The target was a type II toxin-antitoxin system HicB family antitoxin.

Target sequence: MDQELLNAAKALATREYQVIVEKEVGAEGEATWVAYMPDLPSCVAQGETAQAAKCALKTVSEDYIYFRLKRGVPVPEPAPRDPTRDNSWSKRADAGVINSQ

Starting antibody Fv, with heavy (HC) and light (LC) chains each numbered sequentially: VH: QVQLQQSGAELVKPGASVKISCKASGYIFKFYYANWVKQRPGKGLEWIGQIRAKYGEINYNGKFKGKATLTADKSSSTAYMQFSSLTSEDSAVYFCARSFFSFLKYFEYWGQGTTLTVSS VL: DIQMTQTTSSLSASLGDRVSISCRASQDIKEFLNWYQQKPDGTVKLLIHYTDKQESGVPSRFSGSGFGTDYSLTITNLEQEDIATYFCQQGYNYIPTFGAGTKLEIK

Structure prediction before any mutation:
């Protein structure tokens, strides 16, 4: 990894992104916790507890931001927090932008 | 433990349709991409497309658009790939594989493969 | 599409040897290069992503390197379980593409 870019990604990851943590039950009744950042499409982690999922999300968000910086794709800024807001990231979030050259 | 369990081998005639399944466990299915990859001997590996069940996001390799149709069922954590109008060139092993980011494709976990044989 | 070339289709080596498998991209892929192992039974496993990021549970004797268009997978201390076909894959473009594979045999 480019260390300068990694340091920038770690710094950007400290910004006030909303974190949503949910308990999910799988098809076979297994339970797991998921944590995600609505403002960063596809930025999601899971864990056996809510805290484990949140801890994993820190690492995932740093990687997410690093690779967006590496590709030269904009890193979304944190939106103002709105507890009534649904997850607004969508099917169009990354696919077209990331694959353009 | 992440697992992708694919449906069993298929033997079909030219012109038929087939639907292959990939059941996910050990993670929250709807947040990740299920990818499909074709392997023919001597032709290597070809990415067919991906689906993320959350918000119904589907992306195809244009080579397979119209040949393959991707669907997913969140309630059963299962991804599907359906082929139509099969020919002998569709005979291959088909894998499902999980990826995380749409903008960075590496396939973390793979199913065991499903062998499709199209024979007259 | 980005073409991925593995010029060596098969490679014979002895137990304990060090081998390197080459992969070349038709354009700069900015280190978005991954390596997979396919065992003789057909099962596929990710070994390395982003050129040199070793996956959890992969033995330390597997390593990756490269830059720009030229990449390699190095296996040291070859073991019987390393008999497999190794594929490179670029994850830079919208359509990911794979090399044709390098089959490793133990003589």
């Amino acid at each position: 990894m480019d260390q300068e870019l990694l340091n920038a990604a770690k710094a950007l990851a400290t910004r006030e992104y909303q974190v949503i943590v949910e308990k999910e039950v799988g098809a076979e009744g297994e339970a797991t916790w998921v944590a995600y950042m609505p403002d960063l499409p596809s930025c999601v982690a899971q864990g056996e507890t809510a805290q484990a999922a949140k801890c994993a999300l820190k690492t995932v968000s740093e990687d997410y931001i690093y690779f967006r910086l590496k590709r030269g794709v904009p890193v979304p800024e944190p939106a103002p927090r709105d507890p009534t807001r649904d997850n607004s990231w969508s099917k169009r979030a990354d696919a077209g932008v990331i694959n353009s050259q | 433990q992440v697992q992708l369990q694919q449906s069993g081998a298929e033997l079909v005639k030219p012109g038929a349709s087939v639907k292959i399944s990939c059941k996910a466990s050990g993670y929250i299915f709807k947040f990740y991409y299920a990818n499909w990859v074709k392997q023919r001997p001597g032709k290597g590996l070809e990415w067919i497309g991906q689906i993320r069940a959350k918000y119904g996001e589907i992306n195809y390799n244009g080579k397979f658009k119209g040949k393959a149709t991707l669907t997913a069922d969140k309630s059963s954590s299962t991804a599907y790939m359906q082929f139509s109008s099969l020919t002998s060139e569709d005979s291959a092993v088909y894998f499902c594989a999980r990826s995380f980011f749409s903008f960075l494709k590496y396939f973390e976990y793979w199913g065991q493969g499903t062998t499709l044989t199209v024979s007259s | 599409d980005i073409q991925m070339t593995q010029t060596t289709s098969s490679l014979s080596a002895s137990l304990g040897d060090r081998v390197s498998i080459s992969c070349r991209a038709s354009q700069d892929i900015k280190e978005f290069l991954n390596w997979y192992q396919q065992k003789p039974d057909g099962t596929v496993k990710l070994l390395i992503h982003y050129t040199d990021k070793q996956e959890s549970g992969v033995p330390s004797r597997f390593s990756g390197s490269g830059f720009g268009t030229d990449y390699s997978l190095t296996i040291t201390n070859l073991e019987q379980e390393d008999i497999a076909t190794y594929f490179c894959q670029q994850g830079y473009n919208y359509i990911p593409t794979f090399g044709a594979g390098t089959k490793l045999e133990i003589k």

All structures and binding outcomes here were predicted by computation, and none was measured.

## Trial 1: LC F32 and Y92

LC F32->T in CDR-L1 was paired with LC Y92->D in CDR-L3. The phenylalanine had rested against target F67, K70 and R71, while the tyrosine's backbone had hydrogen-bonded to R71. Predicted binding under these substitutions was severely impaired, and the starting design remained the running best. The variant could not be placed reliably on the target. Lost aromatic packing was a plausible cause, but neither substitution was tested alone.

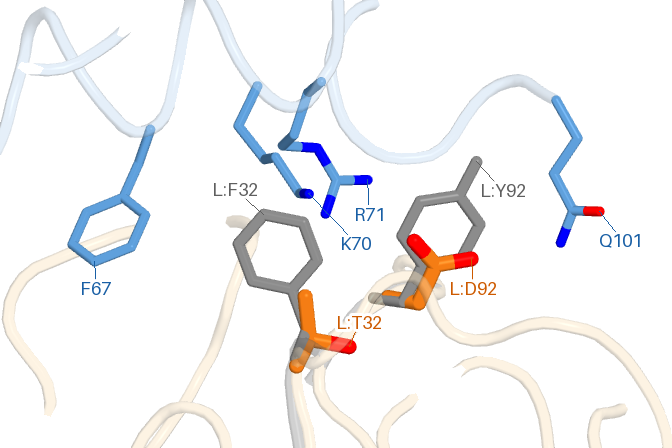
LC F32->T and Y92->D, overlaid on the earlier pose, with old side chains gray, new ones orange, and target F67, K70 and R71 blue. These views use one predicted model apiece and draw its polar contacts as dashes; the discussion ignores those that don't recur across predictions.

## Trial 2: HC K105 and LC Y94

HC K105->L in CDR-H3 accompanied LC Y94->F in CDR-L3. The lysine had made no lasting target contact, and the tyrosine had touched target N99. Once both were replaced, the modelled interaction was greatly strengthened, and this variant became the running best.

In a shifted pose, LC F94 packed against target R71, D94 and I98, while HC L105 still had no steady partner. Removing the hydroxyl may have let the ring settle against nonpolar parts of these residues, although an indirect effect of the leucine could not be excluded.

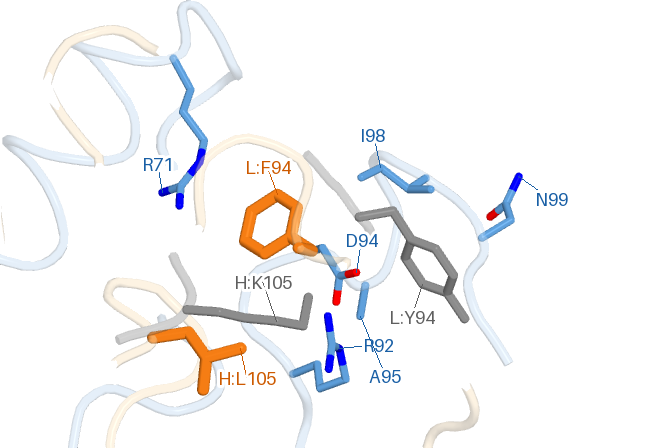
LC Y94->F and HC K105->L, with target R71, D94, I98 and N99.

## Trial 3: HC Y55

HC Y55->F removed the hydroxyl from a CDR-H2 ring that had lain against target S88, W89 and S90. Modelling suggested that the binder gained affinity, and the substitution joined the previous two in the running best. The pose shifted, and the ring now met target Y36, V44 and W89, a hydrophobic group that probably suited phenylalanine better. HC R52 also gained packing on target V44 and a hydrogen bond to the backbone of target S42.

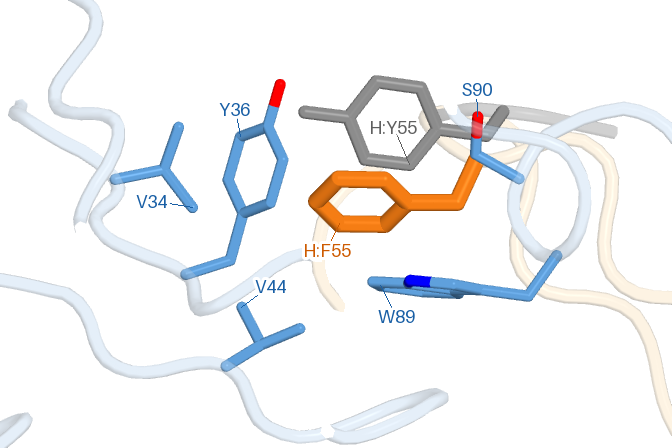
HC Y55->F among target Y36, V44 and W89, with the old binder overlaid on the new pose.

## Trial 4: HC S102 and LC Y92

HC S102->L in CDR-H3 was combined with LC Y92->F. The serine had hydrogen-bonded to the backbone of target S42, and the tyrosine had held target R71 through packing and a backbone hydrogen bond. After these substitutions, predicted affinity was lower, and neither was kept. LC F92 preserved both contacts, whereas HC L102 merely packed against S42, and HC R52 lost its hold on target S42 and V44. The missing hydrogen bonds offered a likely explanation.

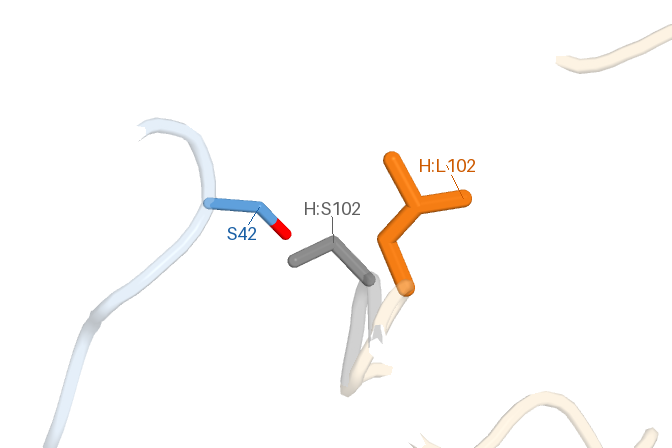
HC S102->L beside target S42, with the old binder overlaid on the new pose.

## Trial 5: HC S102

HC S102->L was next made alone, removing the hydroxyl that had bonded to the target S42 backbone. This variant was predicted to be a much weaker binder than the running best. The leucine only grazed S42, the pose moved, and HC F103 lost contact with target V60. The site apparently favored a small polar side chain. The milder loss in trial 4 hinted at some compensation by LC Y92->F, though its contacts did not show how.

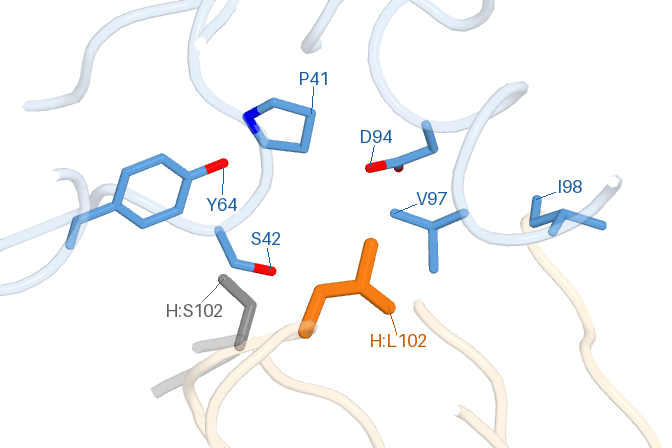
HC S102->L, with target P41, S42 and Y64.

## Trial 6: HC I58 and S102

HC I58->R in CDR-H2 came with HC S102->L. The isoleucine had shared a backbone-to-backbone hydrogen bond with target D94, and the serine had bonded to target S42. Computed binding under this pair was badly impaired. The arginine found no stable partner, while the leucine packed against target S42 and V97. That packing seemed a poor exchange for the hydrogen bonds, although the arginine's share of the loss was unclear.

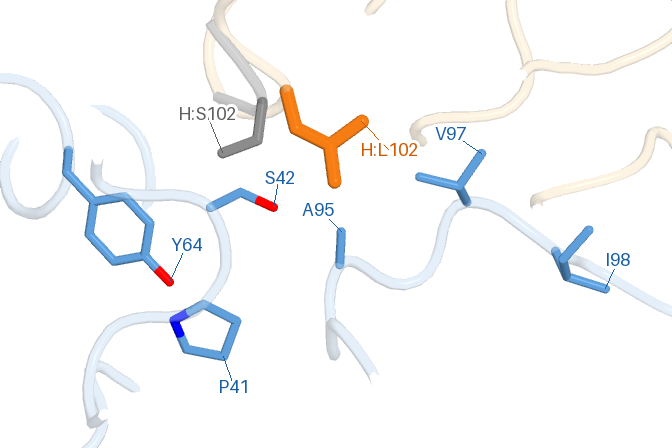
HC S102->L, with target S42, V97 and I98.

## Trial 7: HC F103 and LC Y92

HC F103->A in CDR-H3 was paired with LC Y92->F. The HC ring had covered V60, D63, Y64 and F67 on a target helix. Both old residues had bonded to target R71 through their backbones, and the tyrosine had also packed against it. Once the substitutions were made, the predicted interaction was heavily undermined. The R71 contacts survived in a shifted pose, but alanine supplied none of the ring's packing, which was probably the main cost.

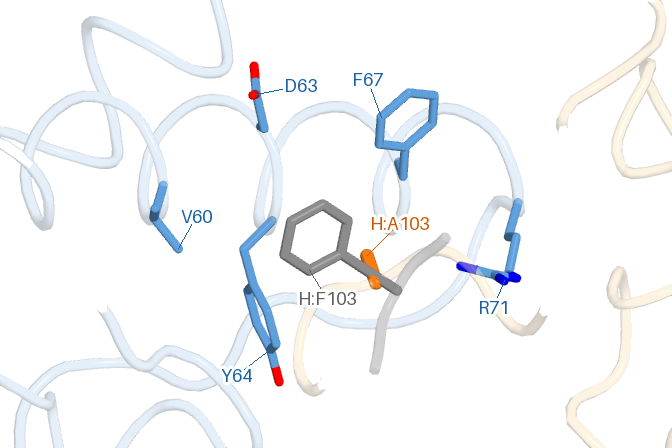
HC F103->A, with target V60, D63, Y64, F67 and R71.

## Trial 8: HC E57

HC E57->I replaced a CDR-H2 glutamate that had hydrogen-bonded to target S42 and leaned on target W89. Modelling suggested that the binder lost much of its affinity. No dependable pose emerged, so the new contacts were unknown. Isoleucine's branched hydrocarbon side chain could not have supplied the hydrogen bond, which may have mattered.

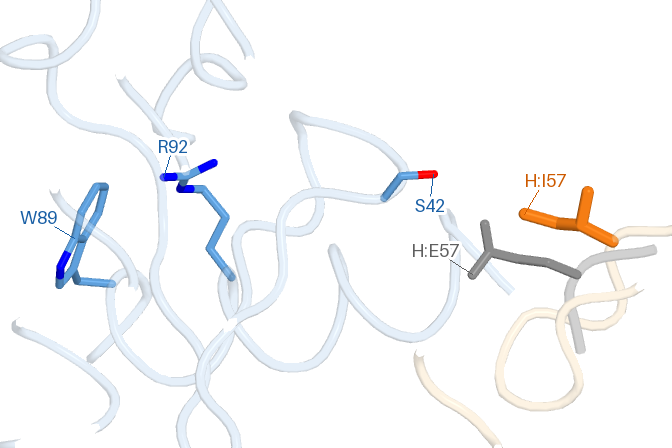
HC E57->I, with target S42, W89 and R92.

## Trial 9: HC I28

HC I28->L altered a CDR-H1 residue that had touched target G26, E30 and T32. After this substitution, expected affinity was far lower. Leucine lay against target E24 and T32 instead, and nearby HC F31 lost its packing on target T32 and Q46. The two side chains were alike in size and hydrophobicity, so the position of the branch probably affected how the loop fitted.

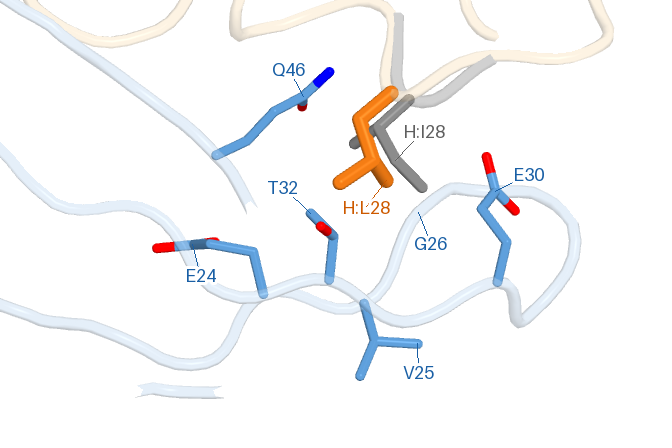
HC I28->L, with target E24, G26, E30 and T32.

## Trial 10: HC I28 and LC F94

HC I28->K was combined with LC F94->Q. The isoleucine had contacted target G26, E30 and T32, and the phenylalanine target R71 and I98. The variant was modelled as a far weaker binder than the running best.

In a shifted pose, the lysine hydrogen-bonded to target T32 and packed against T32 and Q46, while the glutamine kept only target I98. New polar contacts apparently did not make up for the original hydrophobic fit, though the two substitutions' effects could not be separated.

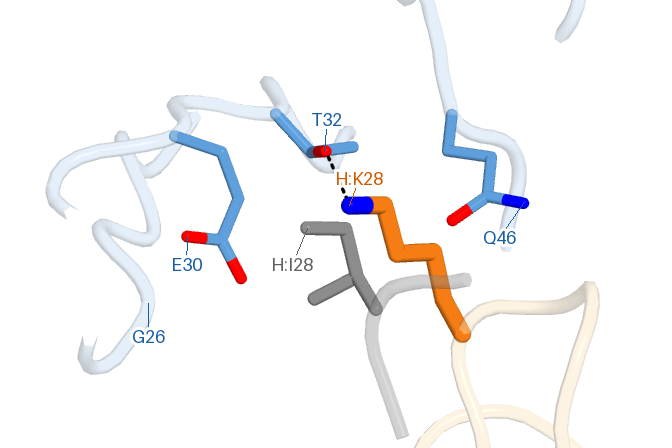
HC I28->K, with target G26, E30, T32 and Q46.

## Trial 11: HC F103

HC F103->A, now alone, removed the ring that had spanned target V60, D63, Y64 and F67. Predicted binding under this substitution was sharply impaired. The backbone hydrogen bond to target R71 persisted, but the side-chain packing vanished and the pose moved. Alanine by itself was thus enough for a large loss like that in trial 7, suggesting that the ring anchored CDR-H3 on the helix.

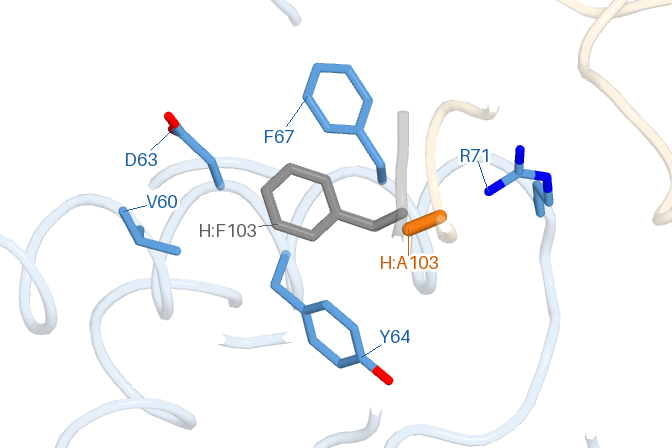
HC F103->A, shown with target helix residues V60, D63, Y64, F67 and R71.

## Trial 12: LC F94

LC F94->T put a small polar residue where the ring had met target R71 and I98. Once it was made, the computed interaction was greatly weakened. Threonine formed no persistent target contact, and the binder shifted. It was probably too short to bridge the two target residues, consistent with glutamine's loss of the R71 contact in trial 10.

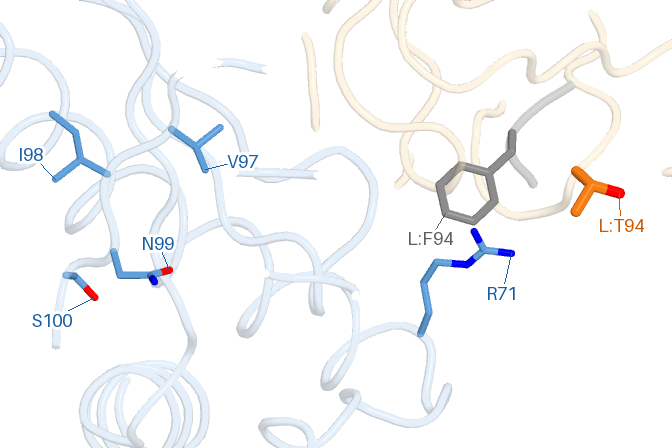
LC F94->T, with target R71, I98 and N99.

## Trial 13: HC R52 and S102

HC R52->Y in CDR-H2 accompanied HC S102->L. Both old residues had hydrogen-bonded to the backbone of target S42, and the arginine had also rested on target V44. Modelling suggested a large loss of affinity. In the altered pose, tyrosine packed against target S42 and W89, and leucine against target D94 and I98. Losing both hydrogen bonds was a likely cause, but the leucine had been very costly alone, leaving the tyrosine's effect uncertain.

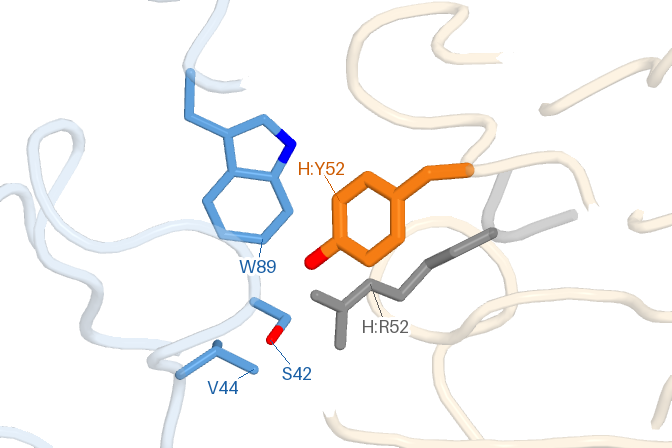
HC R52->Y, with target S42, V44 and W89.

## Trial 14: HC A34 and S102

HC A34->T in CDR-H1 was made with HC S102->L. The alanine had lacked any regular target contact, whereas the serine had bonded to the target S42 backbone. Afterwards, predicted affinity was much lower. Threonine likewise had no steady partner, and leucine only brushed target S42 and R71. The result resembled that for the leucine alone, with no sign of rescue by threonine.

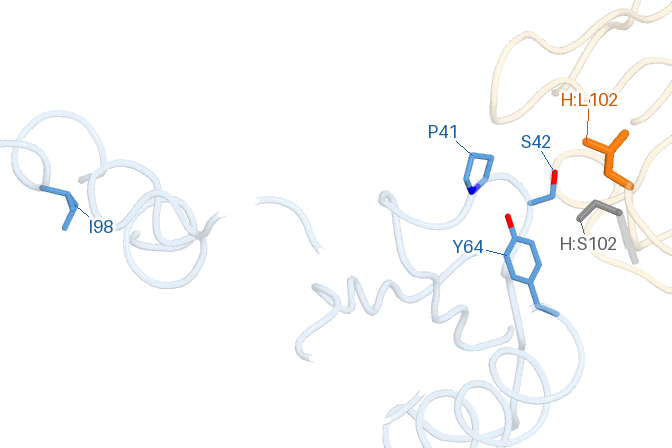
HC S102->L, with target P41, S42, Y64 and I98.

## Trial 15: LC K30 and F32

LC K30->W and LC F32->Q both changed CDR-L1. The lysine had lain against target K70, and the phenylalanine against target F67, K70 and R71. This variant was expected to bind far more weakly than the running best. Its position on the target was too uncertain to assign contacts. As in trial 1, losing the LC F32 ring was a plausible cause, but a second substitution clouded both cases.

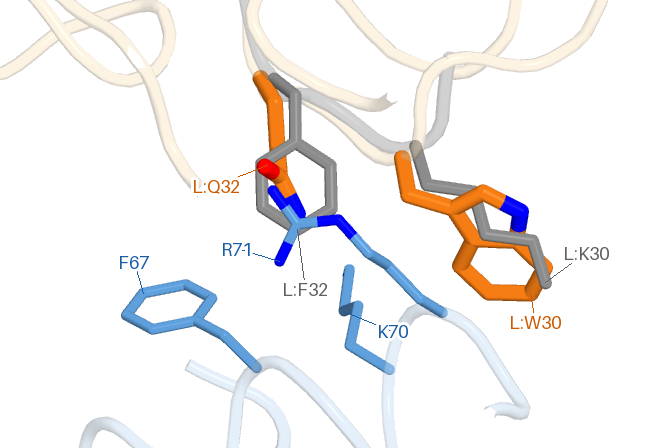
LC K30->W and F32->Q, overlaid on the earlier pose, with target F67, K70 and R71.

## Trial 16: HC K30 and LC F94

HC K30->T in CDR-H1 was paired with LC F94->T. The lysine had packed against target E24 and formed a salt bridge with it, while the ring had touched target R71 and I98. Modelled binding under this pair was strongly impaired, and no trustworthy pose was found. Neutral threonine could not have kept the salt bridge, but that cost was unresolved because LC F94->T alone had already caused a large loss.

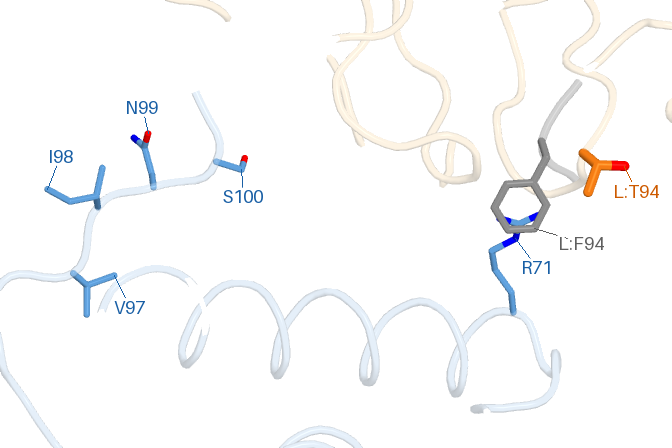
LC F94->T, with target R71, V97 and I98.

## Trial 17: HC E57 and LC Y92

HC E57->D came with LC Y92->F. The glutamate had bonded to target S42 and packed against target W89, and the tyrosine had engaged target R71. Once both were replaced, the predicted interaction was weakened. LC F92 retained the R71 contacts, but aspartate made only glancing contact with target S42 and S90. It kept the charge with one methylene less, so together with trial 8 this suggested a need for both reach and a polar tip.

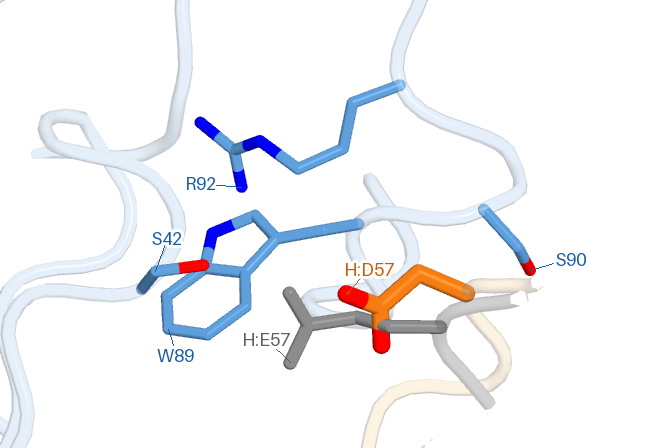
HC E57->D, with target S42, W89 and S90.

## Trial 18: HC S102

HC S102->D placed a carboxylate where the hydroxyl had bonded to the target S42 backbone. Modelling suggested that the binder lost a great deal of affinity. Aspartate formed a salt bridge with target R68 and engaged target R92 through packing and a backbone hydrogen bond, but the pose shifted and CDR-H1 contacts were rearranged. Like leucine, its side chain could not donate serine's hydrogen bond, which may explain why both fared poorly.

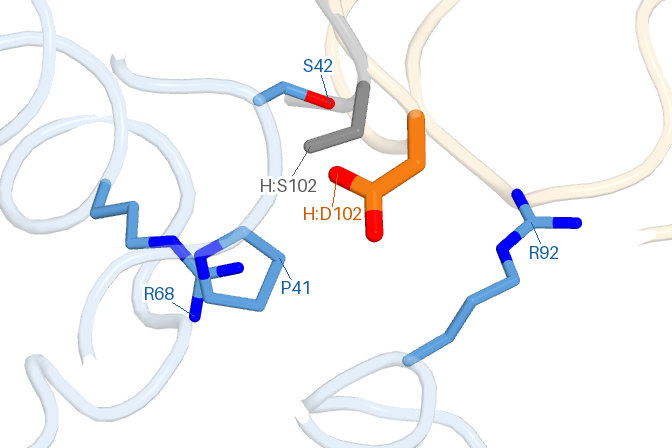
HC S102->D with target S42, R68 and R92, the old binder overlaid on the new pose.

## The final design

The best design overall came from trial 3. It carried HC Y55->F, HC K105->L and LC Y94->F, and was predicted to bind far better than the start, with a confidently modelled interface.

Final sequence: VH: QVQLQQSGAELVKPGASVKISCKASGYIFKFYYANWVKQRPGKGLEWIGQIRAKFGEINYNGKFKGKATLTADKSSSTAYMQFSSLTSEDSAVYFCARSFFSFLLYFEYWGQGTTLTVSS VL: DIQMTQTTSSLSASLGDRVSISCRASQDIKEFLNWYQQKPDGTVKLLIHYTDKQESGVPSRFSGSGFGTDYSLTITNLEQEDIATYFCQQGYNFIPTFGAGTKLEIK

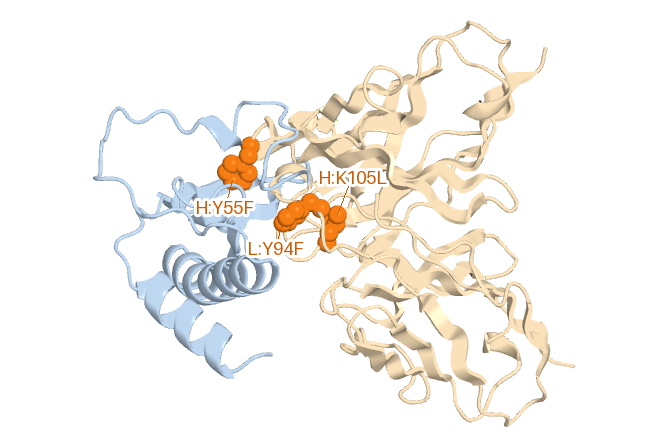
The whole final complex, with the target pale blue, the binder pale orange, and side chains that differ from the start as orange spheres.

## What the target wanted

The predictions favored aromatic packing along the target helix from V60 to R71. HC F103 covered its hydrophobic face, and LC F94 bridged target R71 and I98. Single substitutions supported both rings, while the case for LC F32 rested on paired ones. At target Y36, V44 and W89, phenylalanine was preferred to tyrosine at HC 55.

Around target S42, the predictions favored precisely placed polar groups: a small hydrogen-bond donor at HC S102, a full-length glutamate at HC E57 and, less certainly, the arginine at HC R52. Near target T32, isoleucine fitted HC 28 better than leucine. HC K30 and K54 paired with the acidic patch at target E22 and E24, though their contributions were never isolated.

The changes to avoid, by these predictions, were replacing the anchoring rings with small or polar residues, putting leucine or aspartate at HC 102, and shortening HC E57 or making it nonpolar. Even a new salt bridge or hydrogen bond did not improve predicted binding when these established contacts were given up for it.